# Mutating a nanobody against a DUF3253 protein

The target was a DUF3253 domain-containing protein from Methylovirgula sp. 4M-Z18, possibly a single domain of it. The site was mostly helical, with adjoining loops and the edge of a strand, and mixed hydrophobic with charged side chains.

Target sequence: MDDILIAMCADVGAEKTIDPIAAAKAAGEARGGDELAWRSLLTEVRQTAVGLARQGKLVIYRKGKPADPDDFRGVYRIGLPRSE

Starting binder, a 126-residue nanobody (VHH): QVQLVESGGGSVQAGGSLRLSCAASGNLSNYPLVGWFRQAPGKEREGVAALLRGQNSTYYADSVKGRFTVSLDNAKNTVYLQMNSLKPEDTALYYCAAHSRRPGRSGDTYIVKFYWGQGTQVTVSA

The two are predicted to dock like this:
């Protein structure tokens, strides 16, 4: 999961972010699951994104701004750390 | 489209080493993820080791850290997996994989496409 999230975030670049659903779909395919396997992976995507954000490798974004990986709710996106 | 062909699998005793190779028909350095996955019987396919282009970094699963090394030879367009200190639990079918983004529209259209090799069997006996 870590590898997939990091690769997707890096591919879109620091100026963009990825949708957790897209990450779950990629993980489902990588595990050999069917087209619906991603539904059960959304919690793991969130946990993985939080873990990577705690390590400073990725950032949780809400409404285009960095959010606290230990205290956020609702719709979020995942991206690279930004210089500014 | 990239075509991937693995080689180098086989049987080895625990503590032994193997080197897997994955020859590609296309330039692997253009892919956000290039690496190795494995699947043991009755288990889900799992990521083992990968080269992550945008981070200029490597990924290893916790179960293989310190024992496996992934590398790329750009001149030969070949990805390697050096497997040392092999354990019976490393027994699996090993797949070379590359991840690309399919073109999409704005919104939720980041679509990942994985390209897979045929797999090469690694068997580690006690």
């Amino acid at each position: 999961m870590d590898d997939i999230l990091i690769a997707m975030c890096a591919d879109v670049g620091a100026e963009k972010t990825i949708d957790p659903i897209a990450a779950a779909k990629a993980a489902g395919e990588a595990r050999g699951g069917d087209e619906l396997a991603w539904r059960s992976l959304l919690t793991e995507v969130r946990q993985t994104a939080v873990g990577l954000a705690r390590q400073g490798k990725l950032v949780i974004y809400r409404k285009g701004k960095p959010a606290d990986p230990d205290d956020f709710r609702g719709v979020y996106r995942i991206g690279l750390p930004r210089s500014e | 489209q990239v075509q991937l062909v693995e080689s180098g699998g086989g049987s080895v005793q625990a503590g032994g080493s193997l080197r897997l190779s994955c020859a590609a028909s296309g330039n692997l350095s253009n892919y956000p993820l290039v690496g190795w996955f494995r699947q043991a019987p009755g288990k889900e396919r799992e990521g083992v080791a990968a080269l992550l282009r945008g981070q200029n970094s490597t990924y290893y699963a916790d179960s293989v850290k310190g024992r496996f090394t992934v590398s790329l030879d750009n001149a030969k367009n070949t990805v390697y997996l050096q497997m040392n200190s092999l354990k019976p639990e490393d027994t699996a079918l090993y797949y070379c994989a590359a991840h690309s983004r399919r073109p999409g529209r704005s919104g939720d259209t980041y679509i990942v496409k994985f390209y897979w090799g045929q797999g090469t069997q690694v068997t580690v006996s006690a």

All structures and effects on binding described here were computed, not measured. Residues are numbered sequentially along each chain, not by an antibody scheme. Each design was made from, and compared with, the best one so far, called the parent sequence.

## Gly54Lys

Gly54Lys, in CDR2, enhanced predicted binding. The glycine had only grazed target Ala10, whereas lysine packed against it, probably because its long hydrocarbon stem could reach across the gap. This design became the parent sequence.

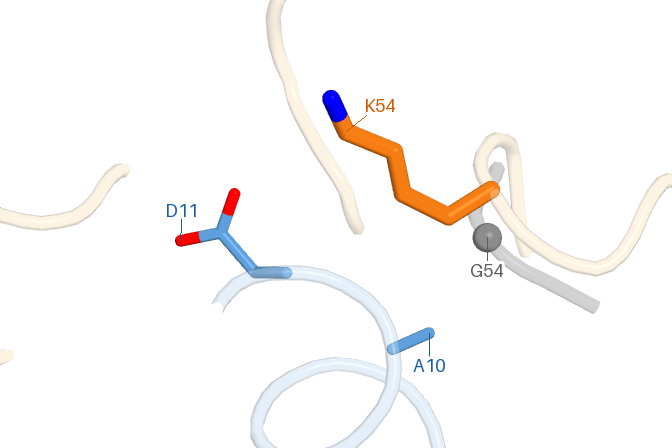
Gly54Lys beside target Ala10 and Asp11, with the old side chain gray, the new one orange and target residues blue. In every panel, a dashed line is a polar contact in that particular model; the text follows the consensus of the predictions, so the two can differ.

## Leu52Phe and Gln55Gly

Predicted affinity following Leu52Phe and Gln55Gly, both in CDR2, turned out far lower. The leucine had rested on target Asp3 and Ile6, and the glutamine on Ile6 and Ala10. The mutant could not be placed reliably, and either change might have been responsible.

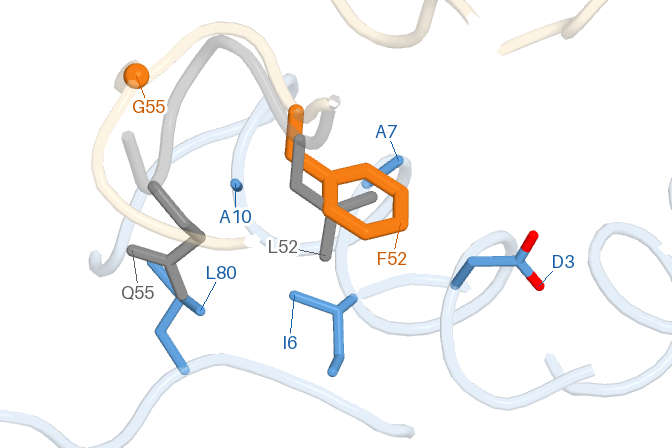
Leu52Phe and Gln55Gly laid onto the parent's pose, near target Asp3, Ile6 and Ala10.

## Gln55Phe

Gln55Phe in the binder weakened modelled binding. The ring kept glutamine's contacts with target Ile6 and Ala10 and also reached Leu80. Elsewhere, binder Arg101 gained a salt bridge to target Asp11, while binder Tyr59 left target Asp2. These contacts did not clearly explain the decline.

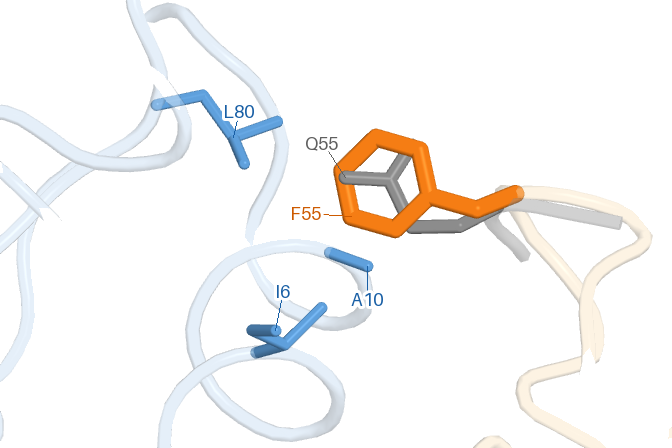
Gln55Phe with target Ile6, Ala10 and Leu80.

## Leu52Gly and Tyr59Ile

Against the parent sequence, Leu52Gly with Tyr59Ile was predicted to be far weaker. These CDR2 residues had together covered target Asp2, Asp3 and Ile6. Shrinking both plausibly removed support at that end of the helix, and no dependable binding geometry emerged.

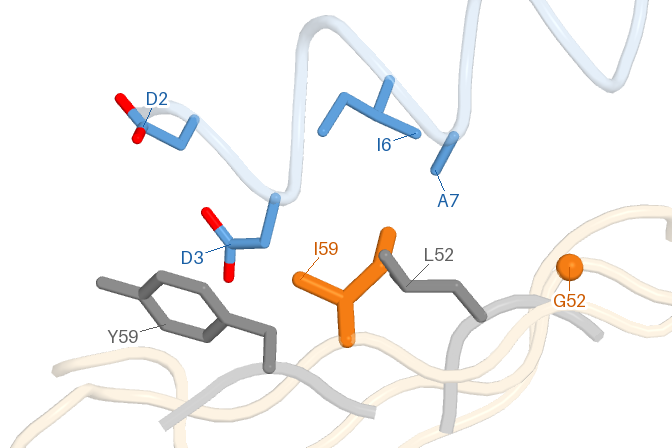
Leu52Gly and Tyr59Ile near target Asp2, Asp3 and Ile6.

## Lys54Tyr

Lys54Tyr was a probable large impairment on the target. Lysine's packing on target Ala10 gave way to an uncertain complex. Since both glycine and flexible lysine had been accommodated, a broad, rigid ring may have been too bulky here.

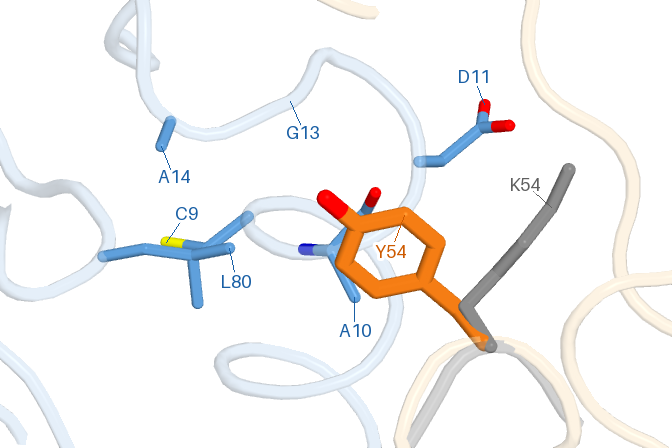
Lys54Tyr laid onto the parent's pose, near target Ala10, Asp11 and Leu80.

## Tyr59Phe and Val112Lys

Tyr59Phe with Val112Lys greatly diminished predicted binding, leaving no trustworthy model. The tyrosine had lain on target Asp2 and Asp3, and the CDR3 valine on Met8 and Ala26. A charge on that nonpolar patch could be costly, but the lost hydroxyl might also have mattered.

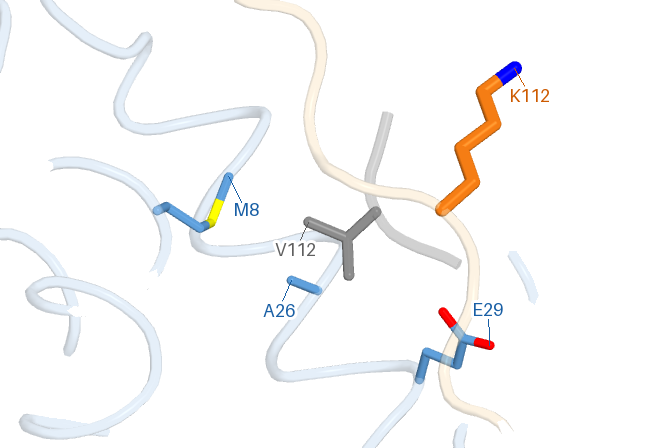
Val112Lys with target Met8, Ala26 and Glu29.

## Tyr110Leu

Computed affinity after Tyr110Leu, in CDR3, was far lower. Tyrosine had packed on target Met8, Asp11 and Val12 and hydrogen-bonded to Asp11. Leucine offered neither its reach nor its hydroxyl, and the binder's position became uncertain.

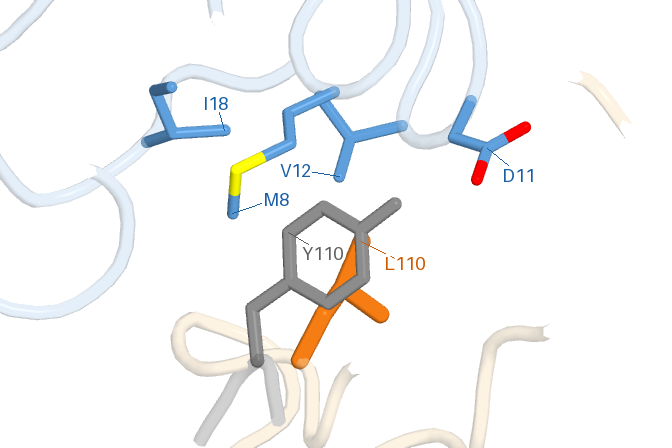
Tyr110Leu with target Met8, Asp11, Val12 and Ile18.

## Tyr110Ile

Tyr110Ile sharply weakened modelled binding, again without a reliable complex. A second aliphatic side chain had failed to replace the ring on target Met8, Asp11 and Val12, suggesting that hydrophobicity alone was insufficient.

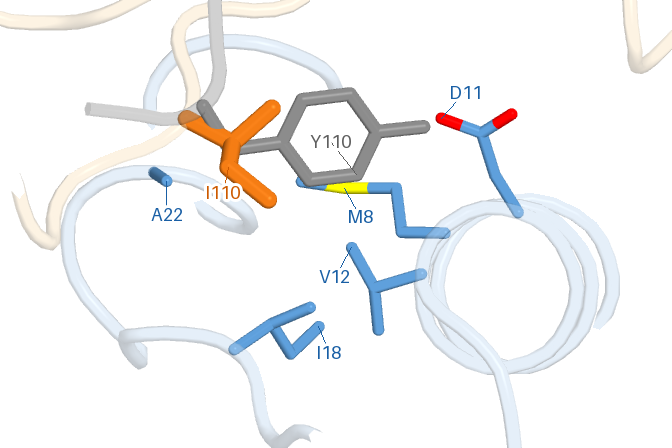
Tyr110Ile near target Met8, Asp11 and Val12.

## Leu33Tyr and Tyr110Phe

Leu33Tyr with Tyr110Phe was predicted to be weaker than the parent sequence. In CDR1, the new tyrosine hydrogen-bonded to target Asp3 and kept Ala7, but lost leucine's contact with Ile4. Binder Phe110 packed on target Met8, Val12 and Ile18 without the bond to Asp11. Binder Arg101 gained a salt bridge to Asp11, but framework Arg45 lost its hydrogen bonds to the backbone of target Glu29 and Ala30. The complex remained defined, hinting that a ring at 110 helped, though the mutations could not be separated.

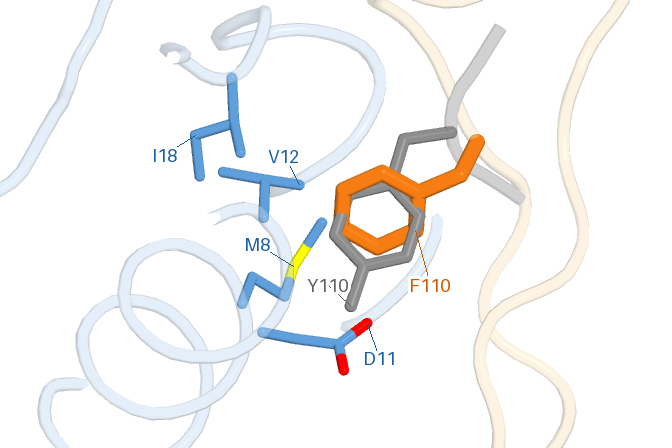
Tyr110Phe with target Met8, Asp11, Val12 and Ile18.

## Tyr59Lys and Tyr110Asp

Tyr59Lys with Tyr110Asp was a probable major impairment and gave no credible pose. Lysine might have complemented target Asp2 and Asp3, but both aromatic contacts were removed, and the aspartate introduced a like charge where tyrosine had bonded to target Asp11.

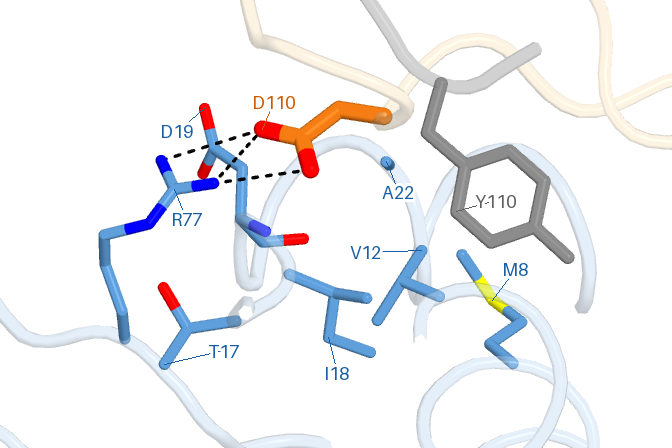
Tyr110Asp near target Met8, Val12 and Ile18.

## Tyr110Ala

Predicted binding was greatly diminished by Tyr110Ala. A methyl group could hardly cover target Met8, Asp11 and Val12 as tyrosine had, and the model did not settle on an arrangement.

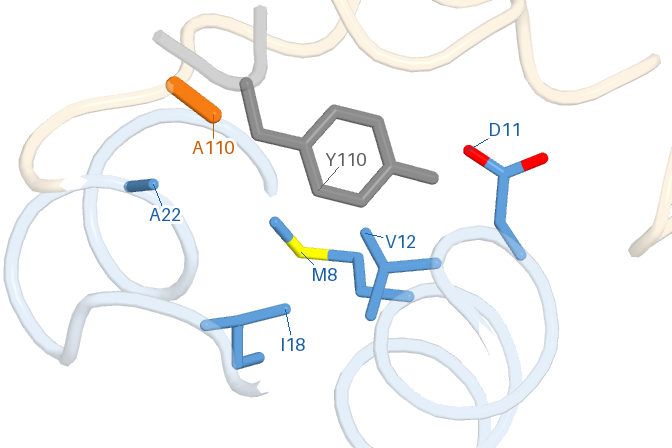
Tyr110Ala near target Met8, Asp11 and Val12.

## Ile111Glu and Val112Phe

Predicted affinity following Ile111Glu and Val112Phe, both in CDR3, turned out far higher. Position 111 made no consistent target contact before or after. Valine had touched target Met8 and Ala26, whereas phenylalanine spread across Met8, Asp11, Val12, Ile18 and Ala22. Binder Arg101 also gained a backbone hydrogen bond with target Asp11, although binder Gln55, Tyr59 and His99 each shed some packing. Filling this largely hydrophobic patch was the likeliest explanation, but neither mutation was tested alone. Both were carried forward.

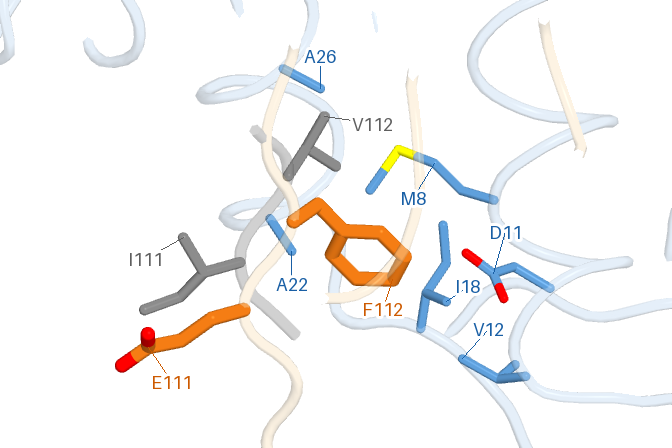
Ile111Glu and Val112Phe near target Met8, Val12, Ile18 and Ala22.

## Phe114Leu

Phe114Leu, in CDR3, severely weakened modelled binding, and no convincing complex resulted. The phenylalanine had spanned target Ile4, Ala26, Glu29 and Ala30, with a backbone hydrogen bond to Glu29. Leucine was probably too small to bridge those helical segments.

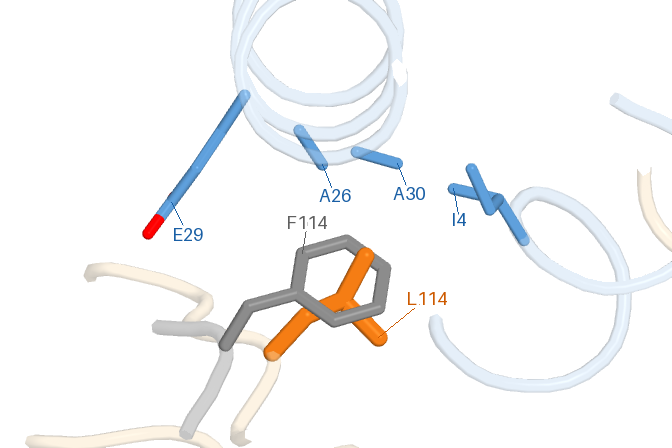
Phe114Leu with target Ile4, Ala26, Glu29 and Ala30.

## Leu52Ile

Compared with the parent sequence, Leu52Ile was predicted to be far weaker. Isoleucine kept target Ile6 but exchanged Asp3 for Ala7. Binder Leu33, Gln55 and Phe112 lost contact with target Ile4, Ile6 and Val12, respectively. Because the side chains are isomers, shape rather than size appeared to matter.

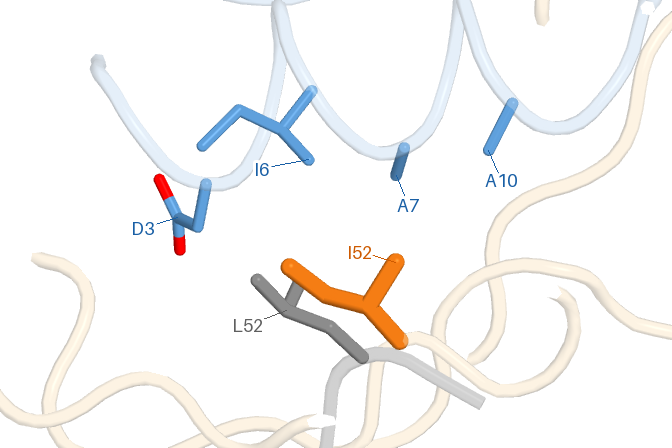
Leu52Ile with target Asp3, Ile6, Ala7 and Ala10.

## Lys113Gln

Lys113Gln, in CDR3, was a probable wash. Lysine had only brushed target Glu29, and glutamine made no lasting contact. A hydrogen bond to Glu29 from binder Trp116 replaced the one from the backbone of binder Phe114. The mutation was not retained.

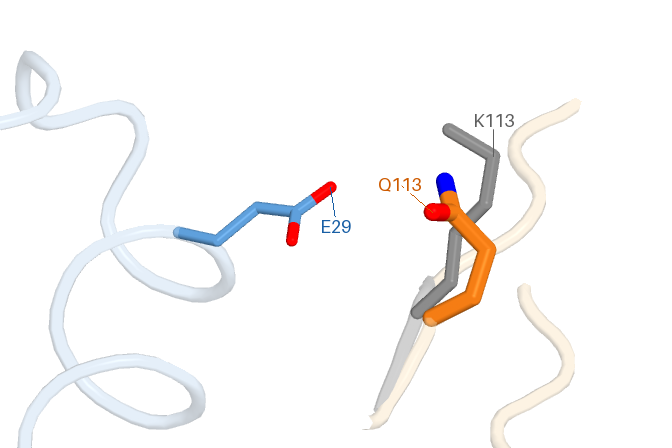
Lys113Gln with target Glu29.

## His99Leu

His99Leu, in CDR3, enhanced predicted binding. Histidine had packed on target Met8, yet leucine only skimmed Ala7 and Met8, so direct contact did not explain the gain. Neighbors may have settled more favorably: binder Lys54 formed a salt bridge with target Asp11, and binder Arg101 and Tyr110 gained packing on target Val12 and Ile18, respectively. In exchange, Arg101 lost its backbone bond with Asp11, and binder Phe112 left target Ala22. This became the parent sequence.

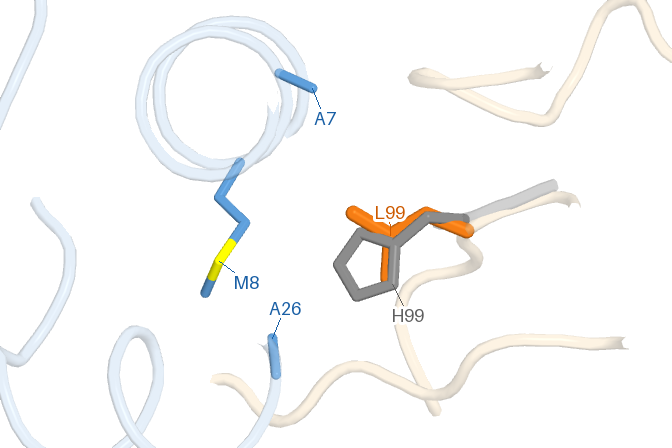
His99Leu with target Ala7, Met8 and Ala26.

## Pro32Gly and Arg101Met

Computed affinity after Pro32Gly in CDR1 and Arg101Met in CDR3 was lower. Glycine retained little of proline's packing on target Ala7 and Asp11. Methionine lay on target Met8, Asp11 and Val12 and made a backbone hydrogen bond with Asp11, but gave up arginine's salt bridge to it. A new salt bridge between binder Glu44 and target Arg31 evidently did not compensate. Either mutation could have caused the decline.

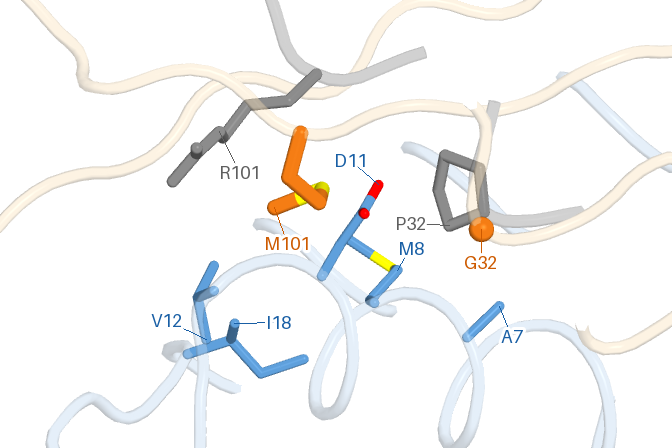
Pro32Gly and Arg101Met near target Ala7, Met8, Asp11 and Val12.

## Leu52Lys and Tyr110Asp

Leu52Lys with Tyr110Asp greatly weakened modelled binding. Lysine formed a salt bridge with target Asp3 but lost Ile6. Tyrosine, which by then rested on target Val12, Lys16 and Ile18, gave way to an aspartate paired with Lys16, and binder Arg101 came near that same positive charge. The new ion pairs apparently could not repay the lost packing.

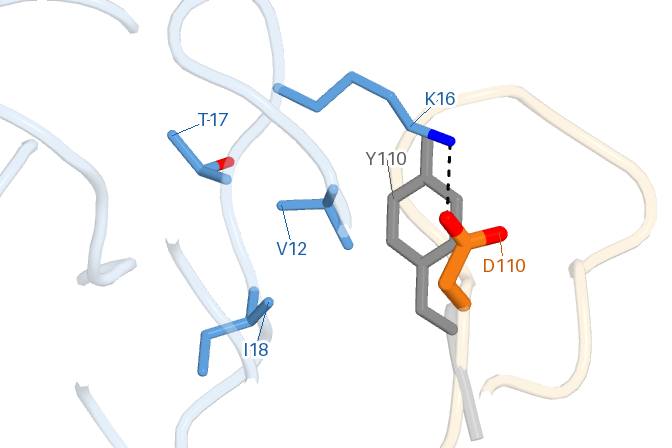
Tyr110Asp with target Val12, Lys16, Thr17 and Ile18.

## Leu52Phe

Leu52Phe alone was predicted to be far weaker than the parent sequence. The ring touched target Asp3 and Ala7 but lost Ile6, while binder Leu33 came away from target Asp3, Ile4 and Ala7. The larger side chain probably crowded its neighbor off the helix.

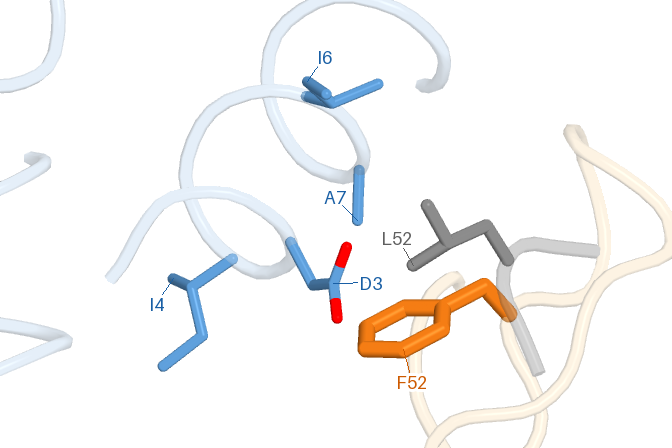
Leu52Phe with target Asp3, Ile4, Ile6 and Ala7.

## What the predictions favored

The best design carried Gly54Lys, His99Leu, Ile111Glu and Val112Phe. It was predicted to bind far better than the starting nanobody, with a confidently modelled interface.

Final sequence: QVQLVESGGGSVQAGGSLRLSCAASGNLSNYPLVGWFRQAPGKEREGVAALLRKQNSTYYADSVKGRFTVSLDNAKNTVYLQMNSLKPEDTALYYCAALSRRPGRSGDTYEFKFYWGQGTQVTVSA

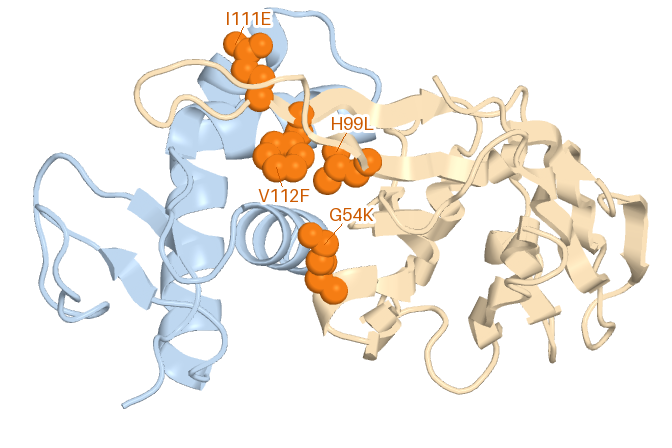
The final complex, with the target pale blue, the binder pale orange and side chains that differ from the start as orange spheres.

The predictions favored aromatic coverage from CDR3: binder Phe112 on target Met8, Val12 and Ile18, Tyr110 on Val12, Lys16 and Ile18, and Phe114 on Ile4, Glu29 and Ala30. Along the target's first helix, they favored leucine at binder position 52 against Asp3 and Ile6, and every design that replaced it fared far worse. Binder Pro32, Leu33, Gln55 and Tyr59 completed that surface.

Target Asp11 suited long, positive side chains, supplied by binder Lys54 and Arg101. Framework Phe37 and Trp116 covered target Ala30, while framework Arg45 bonded to the backbone around it. Leucine was preferred to histidine at binder position 99, and positions 111 and 113 appeared to contribute little direct contact.

The predictions argued against rings at binder positions 52, 54 and 55, smaller nonaromatic residues at 110 and 114, and trading close hydrophobic packing for salt bridges.